Nanobody mutations against a bacterial nucleotidyltransferase domain

The target is a bacterial protein containing a polymerase beta nucleotidyltransferase domain, and the chain used here may be just one domain of it. The site is a helical surface where lysines and acidic residues sit among leucines and isoleucines. All structures and binding effects below are computed, and none has been measured.

Target sequence: MDKNIGIAITKYLDLIKEKYSNIESAYLFGSYAKGKTTDDSDIDLALIFTILDDSRRFDVQVQLMLLASKIDSRIEPHPISREDFNSGNPFVVEIKKTGIEIAA

Starting nanobody (VHH) sequence: EVKLVESGGGLVQPGGSLRLSCAASGSTFTFLLMGWYRQTPGKQRDLVADITSRGLTFYGDSVKGRFTISRDNTKNTVYLQMNSLKPEDTAVYYCYGFLDLTDDYWGQGTQVTVSS

This is the structural model for those sequences.
């Protein structure tokens, strides 16, 4: 993992876990997980919540994006419920196949 | 009203040490992140060090090994122990705090001057 993005990811995850105690796992996926990056590449992070109600999803997404913009604007957070992560959704299948789980 | 107040800056000889403190007032909640940036005239503020409420620390490359950040969550206070100071460390040091995911605060700055 690129040392520069590793520091950003580590700080970002530590901060969001203080706010959200129900994040059970995180995955790096997309360009950085595949090793094909440019300076403009997004740092795509899947954040798996034990429970993520539809009524809270938009607010959670907004808060995650605001923190990302302050820590490293390349970070693209993707909040995903445990239910959806287990669903066989093509987006989730791709994360499971090509993503790199980040130690919490 | 939440305020960050720095103290401990001053003039010191090369090789010396200083300890900066920054206390937050006006909040009973623990800051998610507290730390220090520094700025020399004509340049942007650079990260010196920060520390999360869980105790995870991060340092700028130029200060790693010489500076140590710590915090006391019960007092909402962050400390920066600066050892082996060099003339290049001369700057205004700003306390920075991130109270929650959307609110951040800056102190007024304290001057650190390292000169013979």
């Amino acid at each position: 993992m690129d040392k520069n993005i590793g520091i950003a990811i580590t700080k970002y995850l530590d901060l969001i876990k203080e706010k959200y105690s129900n994040i059970e796992s995180a995955y790096l996926f997309g360009s950085y997980a595949k090793g094909k990056t440019t300076d403009d590449s997004d740092i795509d992070l899947a954040l798996i919540f034990t429970i993520l109600d539809d009524s809270r999803r938009f607010d959670v997404q907004v808060q995650l994006m605001l923190l990302a913009s302050k820590i490293d604007s390349r970070i693209e957070p993707h909040p995903i419920s445990r239910e959806d992560f287990n669903s066989g959704n093509p987006f989730v299948v791709e994360i499971k196949k090509t993503g790199i789980e980040i130690a919490a | 009203e939440v305020k960050l107040v720095e103290s401990g800056g001053g003039l010191v000889q090369p090789g010396g040490s200083l300890r900066l403190s920054c206390a937050a007032s006006g909040s009973t909640f623990t800051f998610l992140l507290m730390g220090w940036y520094r700025q020399t005239p004509g340049k942007q503020r650079d990260l010196v060090a920060d520390i999360t409420s869980r105790g995870l620390t991060f340092y700028g490359d130029s200060v790693k090994g010489r500076f140590t950040i710590s915090r006391d969550n019960t007092k909402n206070t962050v400390y920066l122990q600066m050892n082996s100071l060099k003339p290049e460390d001369t700057a205004v040091y700003y306390c920075y705090g991130f109270l929650d995911l959307t609110d951040d605060y800056w102190g007024q700055g304290t001057q650190v001057t390292v000169s013979s």

Numbering is sequential along each chain and follows no antibody scheme. In the starting model, the binder's CDR2 lies along the target from I7 to E18, CDR1 meets L15 and E18, and CDR3 reaches K19, Y20, L67 and K70. Each variant is a single mutation in the binder, compared with the parent sequence, meaning the best design up to that point.

1. L to F at position 56 is computed to be unfavorable. In the parent sequence this CDR2 leucine rests against the target's D14, and with phenylalanine the complex cannot be modelled with confidence. A larger, more rigid ring may fit this spot less well, though no contacts are available to confirm that.

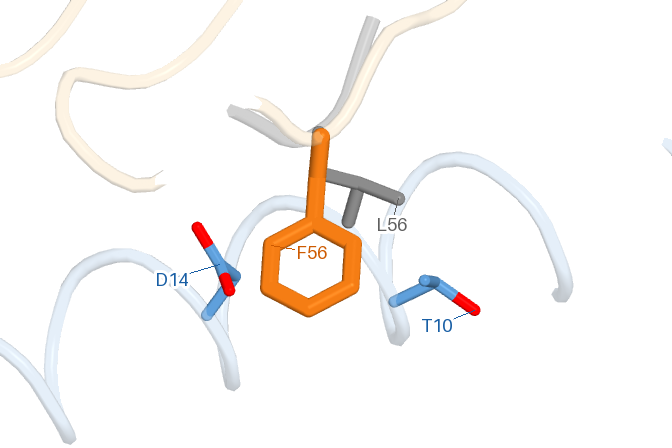
L to F at binder position 56 near target T10 and D14, with the old side chain gray, the new one orange and the target's residues blue. The close-ups each come from a single predicted structure, whose polar contacts are dashed; some don't hold up in repeat predictions, and the text doesn't count them.

2. T to V at position 102 is predicted to be neutral. This CDR3 threonine only grazes the target's L66 and K70, and valine does the same. The swap trades a hydroxyl for a methyl at nearly constant size, which seems to matter little at the edge of the interface. Threonine stays.

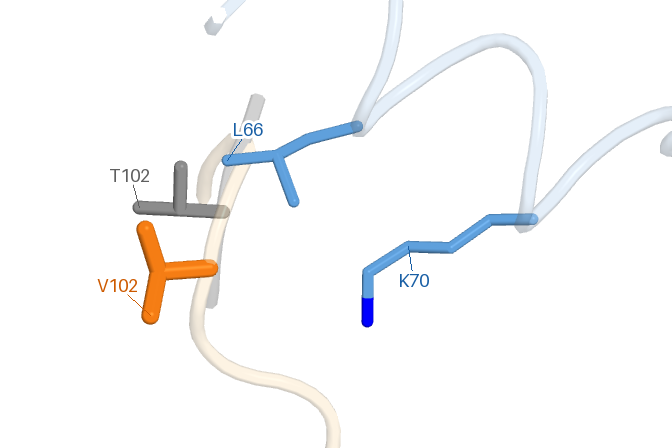
T to V at binder position 102, with target L66 and K70.

3. R to L at position 54 gives a large predicted loss. The CDR2 arginine lies against the target's D14 and forms a salt bridge with it, whereas the leucine variant has no reliable placement on the target. Leucine cannot pair with a carboxylate, so the lost charge partner is the likely cause.

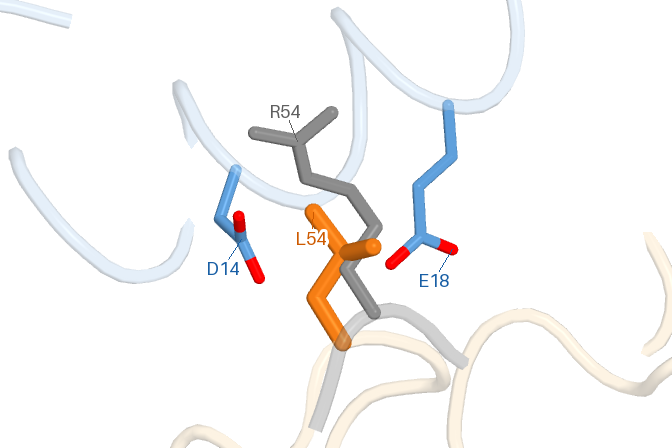
R to L at binder position 54, with target D14 and E18.

4. With S to K at position 53, the modelled interaction gets stronger. The CDR2 serine makes a hydrogen bond to the target's E18, while lysine lies along that glutamate and forms a salt bridge with it. A long, positive side chain appears to suit this acidic spot better than a short hydroxyl, even though the binder's L101 loses contact with target Y20. The parent sequence now carries K53.

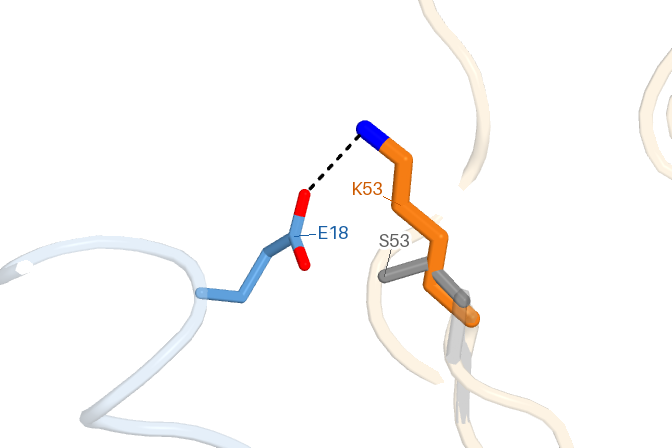
S to K at binder position 53, with target E18.

5. F to S at position 29 scores level with the parent sequence. Neither side chain at this CDR1 position makes a lasting contact with the target, which probably explains why such a big change in size and polarity goes unnoticed. The mutation is not kept.

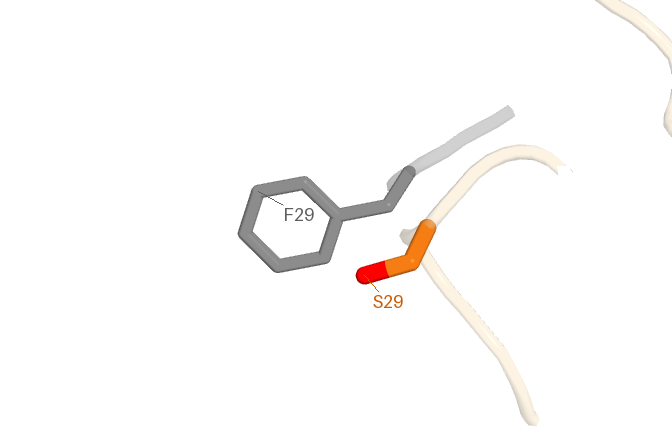
T to S at no other site is involved in this view of F to S at binder position 29, where no target residue is close enough to draw.

6. T to S at position 52 is predicted to be strongly deleterious. This CDR2 threonine hydrogen bonds to the target's D14 and nestles against both D14 and L15. Serine keeps the hydroxyl, yet the model no longer settles on a convincing complex. The missing methyl group may be needed to fill space near L15 or to hold the hydroxyl in position.

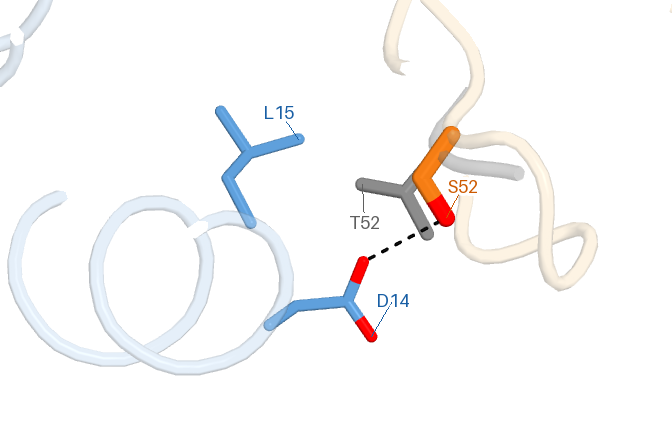
T to S at binder position 52, with target D14 and L15.

7. F to P at position 98 scores far below the parent sequence. The phenylalanine, in CDR3, leans on the target's K70, and with proline the binding geometry becomes uncertain. Proline has little reach, lacks a backbone NH and restricts the chain, so it may distort the loop as well as giving up that contact.

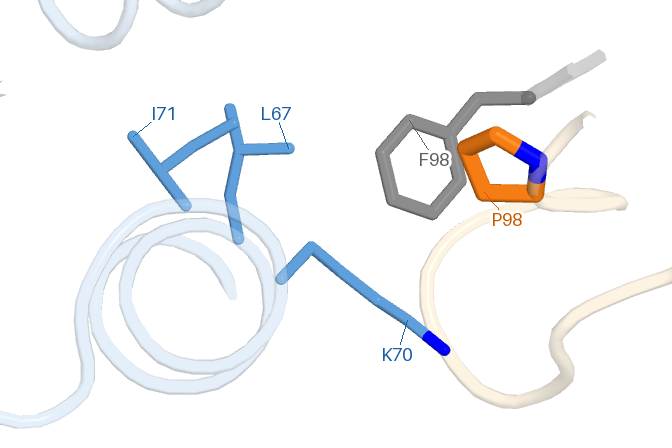
F to P at binder position 98, with target L67, K70 and I71.

8. T to V at position 52 makes the modelled interaction weaker. Valine has threonine's branched shape and still touches the target's L15, but the hydrogen bond and the packing with D14 are gone. The binder's K53 also stops lying against target E18. The drop is smaller than with serine, which suggests that shape preserves the binding arrangement while the hydroxyl adds to it.

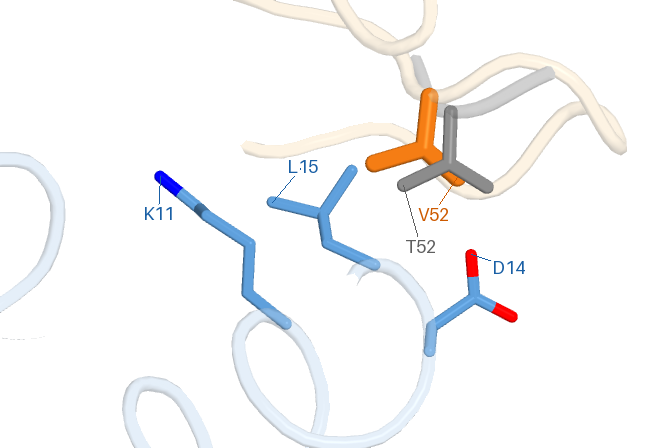
T to V at binder position 52, with target K11, D14 and L15.

9. For L to R at position 101, the prediction is essentially unchanged. The CDR3 leucine contacts the target's K19 and L67, while arginine leaves both and lies against Q63. A flexible positive side chain can plausibly avoid the lysine and find a contact of similar value. The parent sequence keeps its leucine.

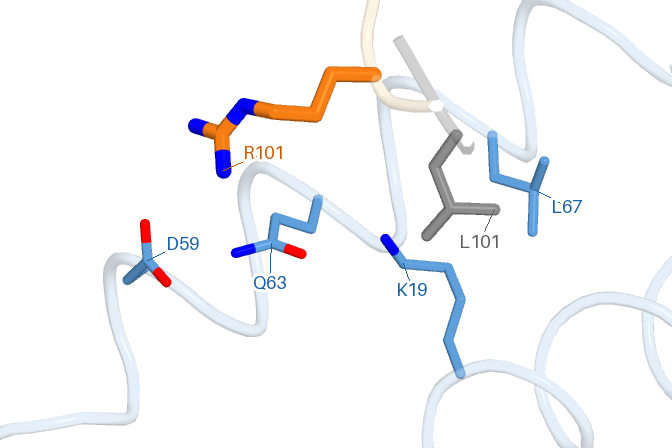
L to R at binder position 101, with target K19, D59, Q63 and L67.

10. T to D at position 52 is computed to be highly unfavorable. No trustworthy complex emerges to replace the one in which threonine engages the target's D14 and L15. Aspartate would put a negative charge next to D14 and offer L15 little nonpolar surface, and either could account for the result.

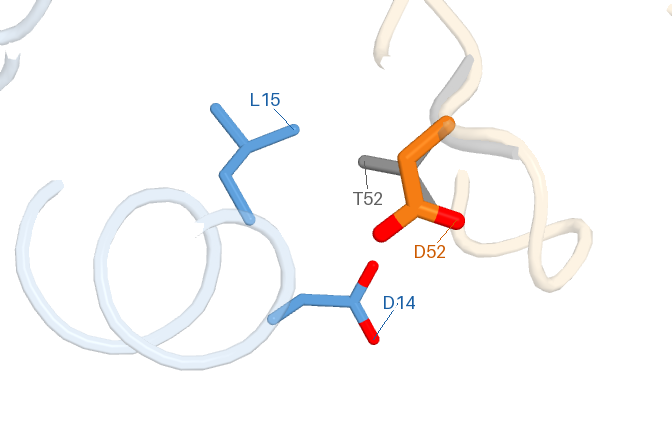
T to D at binder position 52, overlaid on the parent sequence's pose, with target D14 and L15.

11. T to Y at position 52 brings a steep predicted loss. The model cannot place this variant dependably. Tyrosine has a hydroxyl, but it sits at the far end of a ring, so it is unlikely to reproduce threonine's hydrogen bond to the target's D14. The ring is probably also too bulky for the space beside L15.

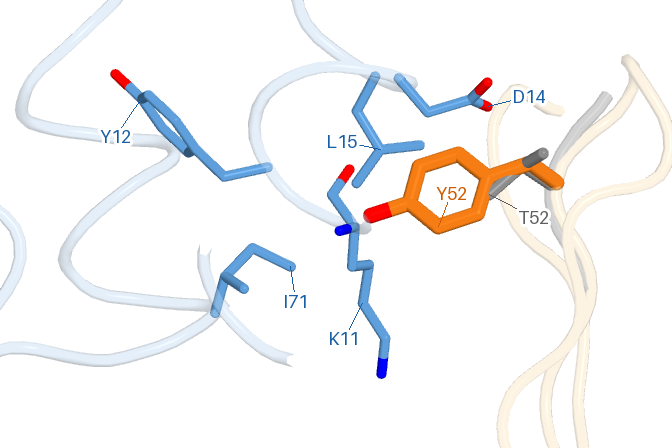
T to Y at binder position 52, overlaid on the parent sequence's pose, with target K11, Y12, D14, L15 and I71.

12. L to F at position 56, now alongside the binder's K53, scores below the parent sequence. This time there is a usable model, in which phenylalanine keeps leucine's contact with the target's D14 and also reaches T10. The contacts do not explain the loss, but it agrees with variant 1 and shows that touching more of the target need not help.

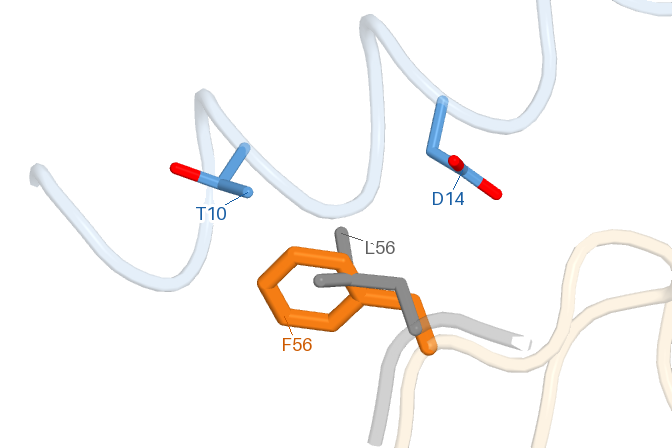
L to F at binder position 56, with target T10 and D14.

13. With L to E at position 56, the modelled interaction gets much weaker. Leucine offers an uncharged surface to the target's D14, and glutamate leaves the docking unresolved. Repulsion between the neighboring carboxylates is a reasonable guess. Taken with the phenylalanine variants, this suggests that the position is sensitive to both shape and charge.

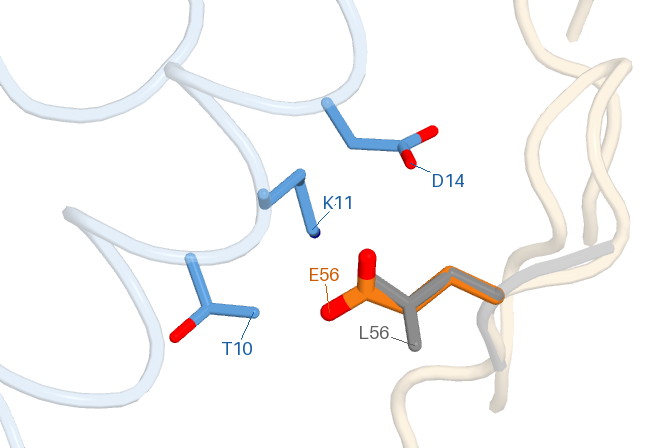
L to E at binder position 56, overlaid on the parent sequence's pose, with target T10, K11 and D14.

14. D to Y at position 104 is predicted to be severely deleterious. The CDR3 aspartate forms a salt bridge with the target's K70, and the tyrosine variant yields no credible binding mode. A bulky neutral ring cannot supply that charge pair, which may be what anchors this end of the loop.

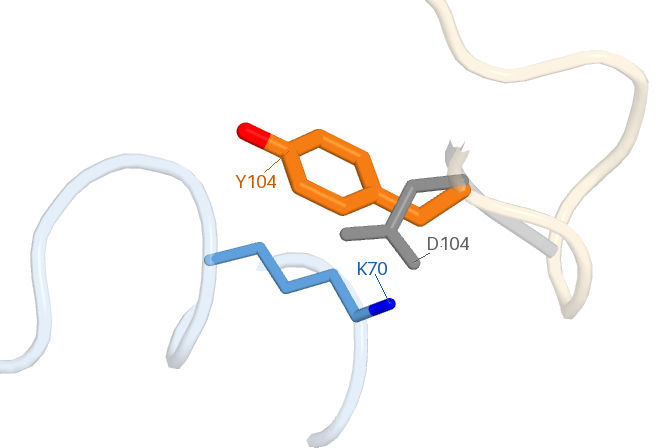
D to Y at binder position 104, overlaid on the parent sequence's pose, with target K70.

15. T to W at position 52 scores far below the parent sequence. Once again the nanobody's placement is unreliable. Tryptophan removes the small hydroxyl that bonds to the target's D14 and brings the largest side chain of all up against L15. As with tyrosine, crowding is the likely problem.

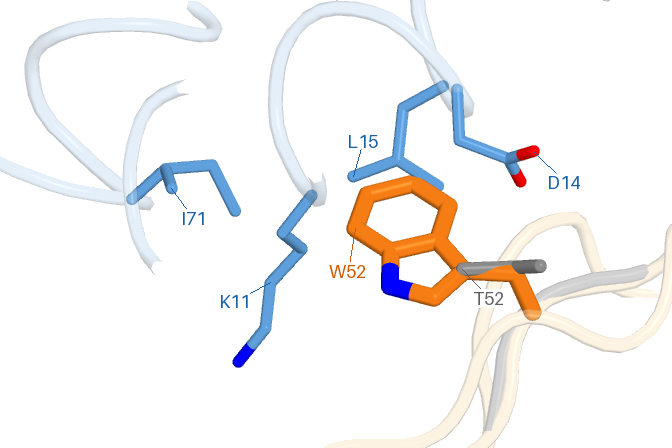
T to W at binder position 52, overlaid on the parent sequence's pose, with target K11, D14, L15 and I71.

16. F to S at position 58 is computed to be very unfavorable. This CDR2 ring covers the target's I7 and K11, and with serine no well-defined complex is found. Isoleucine and the carbon stem of lysine make a nonpolar surface that a small polar residue presumably cannot cover. The same substitution is neutral at binder position 29, where the ring has no steady partner on the target.

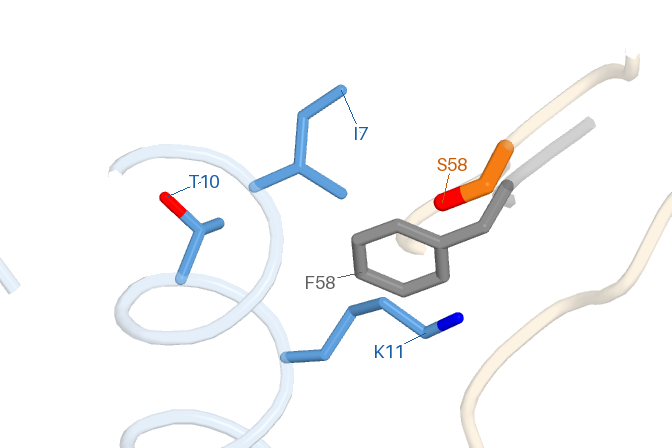
F to S at binder position 58, with target I7, T10 and K11.

17. T to V at position 102, retried with the binder's K53 in place, gives neither a predicted gain nor a loss. Threonine brushes the target's Q63, L66 and K70, while the valine variant makes a backbone hydrogen bond to K70. That bond does not use the valine side chain and brings no evident benefit, so threonine remains.

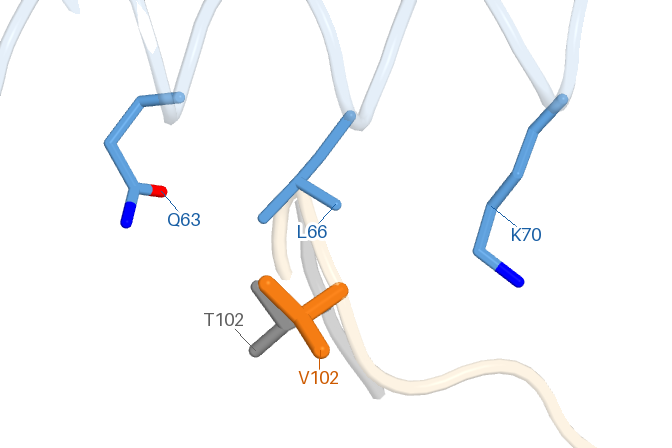
T to V at binder position 102, with target Q63, L66 and K70.

18. L to E at position 101 is predicted to be beneficial. Where leucine simply touches the target's K19 and L67, glutamate forms a salt bridge with K19 and lies against Q63, L66 and L67. The binder's F98 also picks up contact with target L15. Since arginine is neutral here, the gain probably comes from complementing the lysine rather than from polarity in general. E101 joins K53 in the parent sequence.

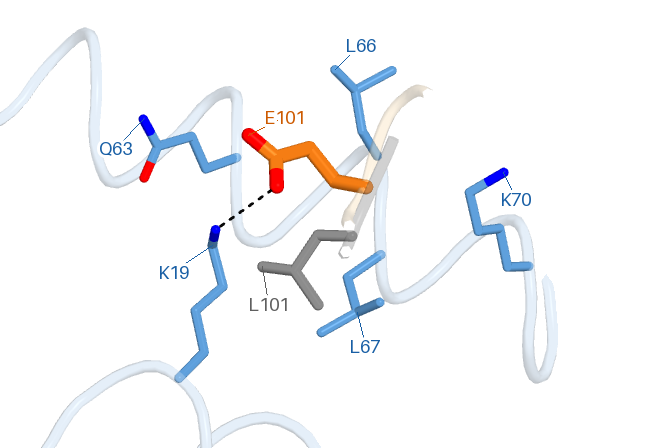
L to E at binder position 101, with target K19, Q63, L66, L67 and K70.

19. F to L at position 98 scores above the parent sequence. Phenylalanine contacts the target's L15, L67 and K70, and leucine retains only K70. Elsewhere, the binder's D104 now packs against K70 as well as pairing with it, while its L33 loses contact with target L15. The contacts alone do not account for the gain, though a smaller hydrophobic residue might let CDR3 settle around K70 without the backbone restriction of proline. L98 is kept.

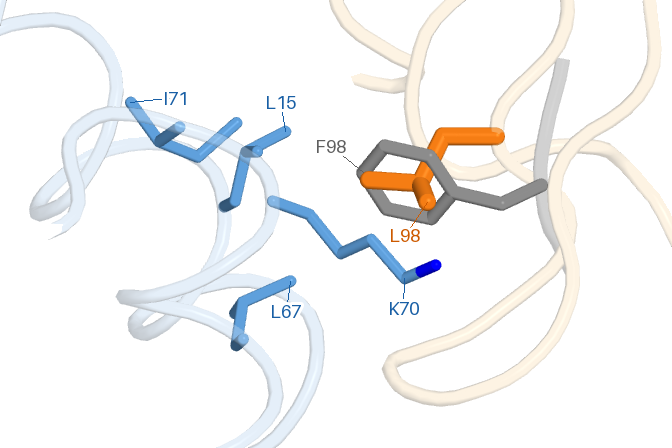
F to L at binder position 98, with target L15, L67, K70 and I71.

The best design overall is variant 19, which combines S to K at position 53, F to L at position 98 and L to E at position 101. It scores far above the starting nanobody, and its interface is modelled with confidence.

Final sequence: EVKLVESGGGLVQPGGSLRLSCAASGSTFTFLLMGWYRQTPGKQRDLVADITKRGLTFYGDSVKGRFTISRDNTKNTVYLQMNSLKPEDTAVYYCYGLLDETDDYWGQGTQVTVSS

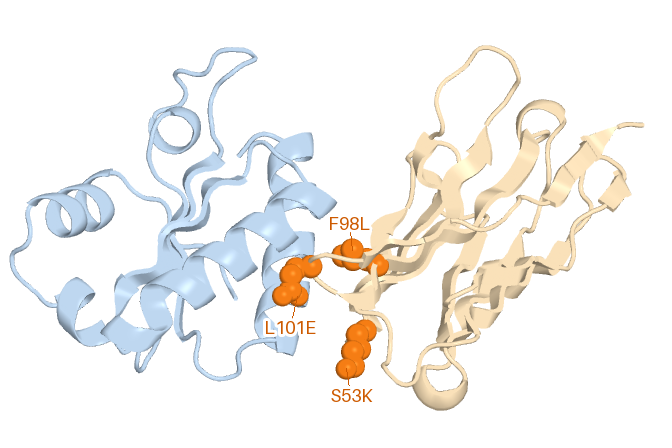
The whole final complex, with the target pale blue, the binder pale orange and the side chains that differ from the start as orange spheres.

Against this target, the predictions favor a binder that matches the local charges. CDR2 does best with positive residues facing the acidic patch, R54 for target D14 and K53 for target E18, even though R54 ends up near the like-charged target K17. CDR3 does best with acidic residues facing lysines, E101 for target K19 and D104 for target K70. The final model also pairs the binder's D50 with target K11 and its framework D61 with target K3, but neither position is tested by mutation.

Among the uncharged binder positions, the predictions favor threonine at 52, which both hydrogen bonds to target D14 and fits against L15; every replacement tried scores lower. They also favor leucine at 56 beside target D14, the phenylalanine ring at 58 over target I7, T10 and K11, and leucine at 98 against target K70. Positions 29 and 102 tolerate the substitutions tried. The computed results argue against acidic residues next to target D14, aromatic rings at 52 or 56, proline at 98, shrinking 52 or 58 to serine, and giving up the salt bridges made by R54 and D104.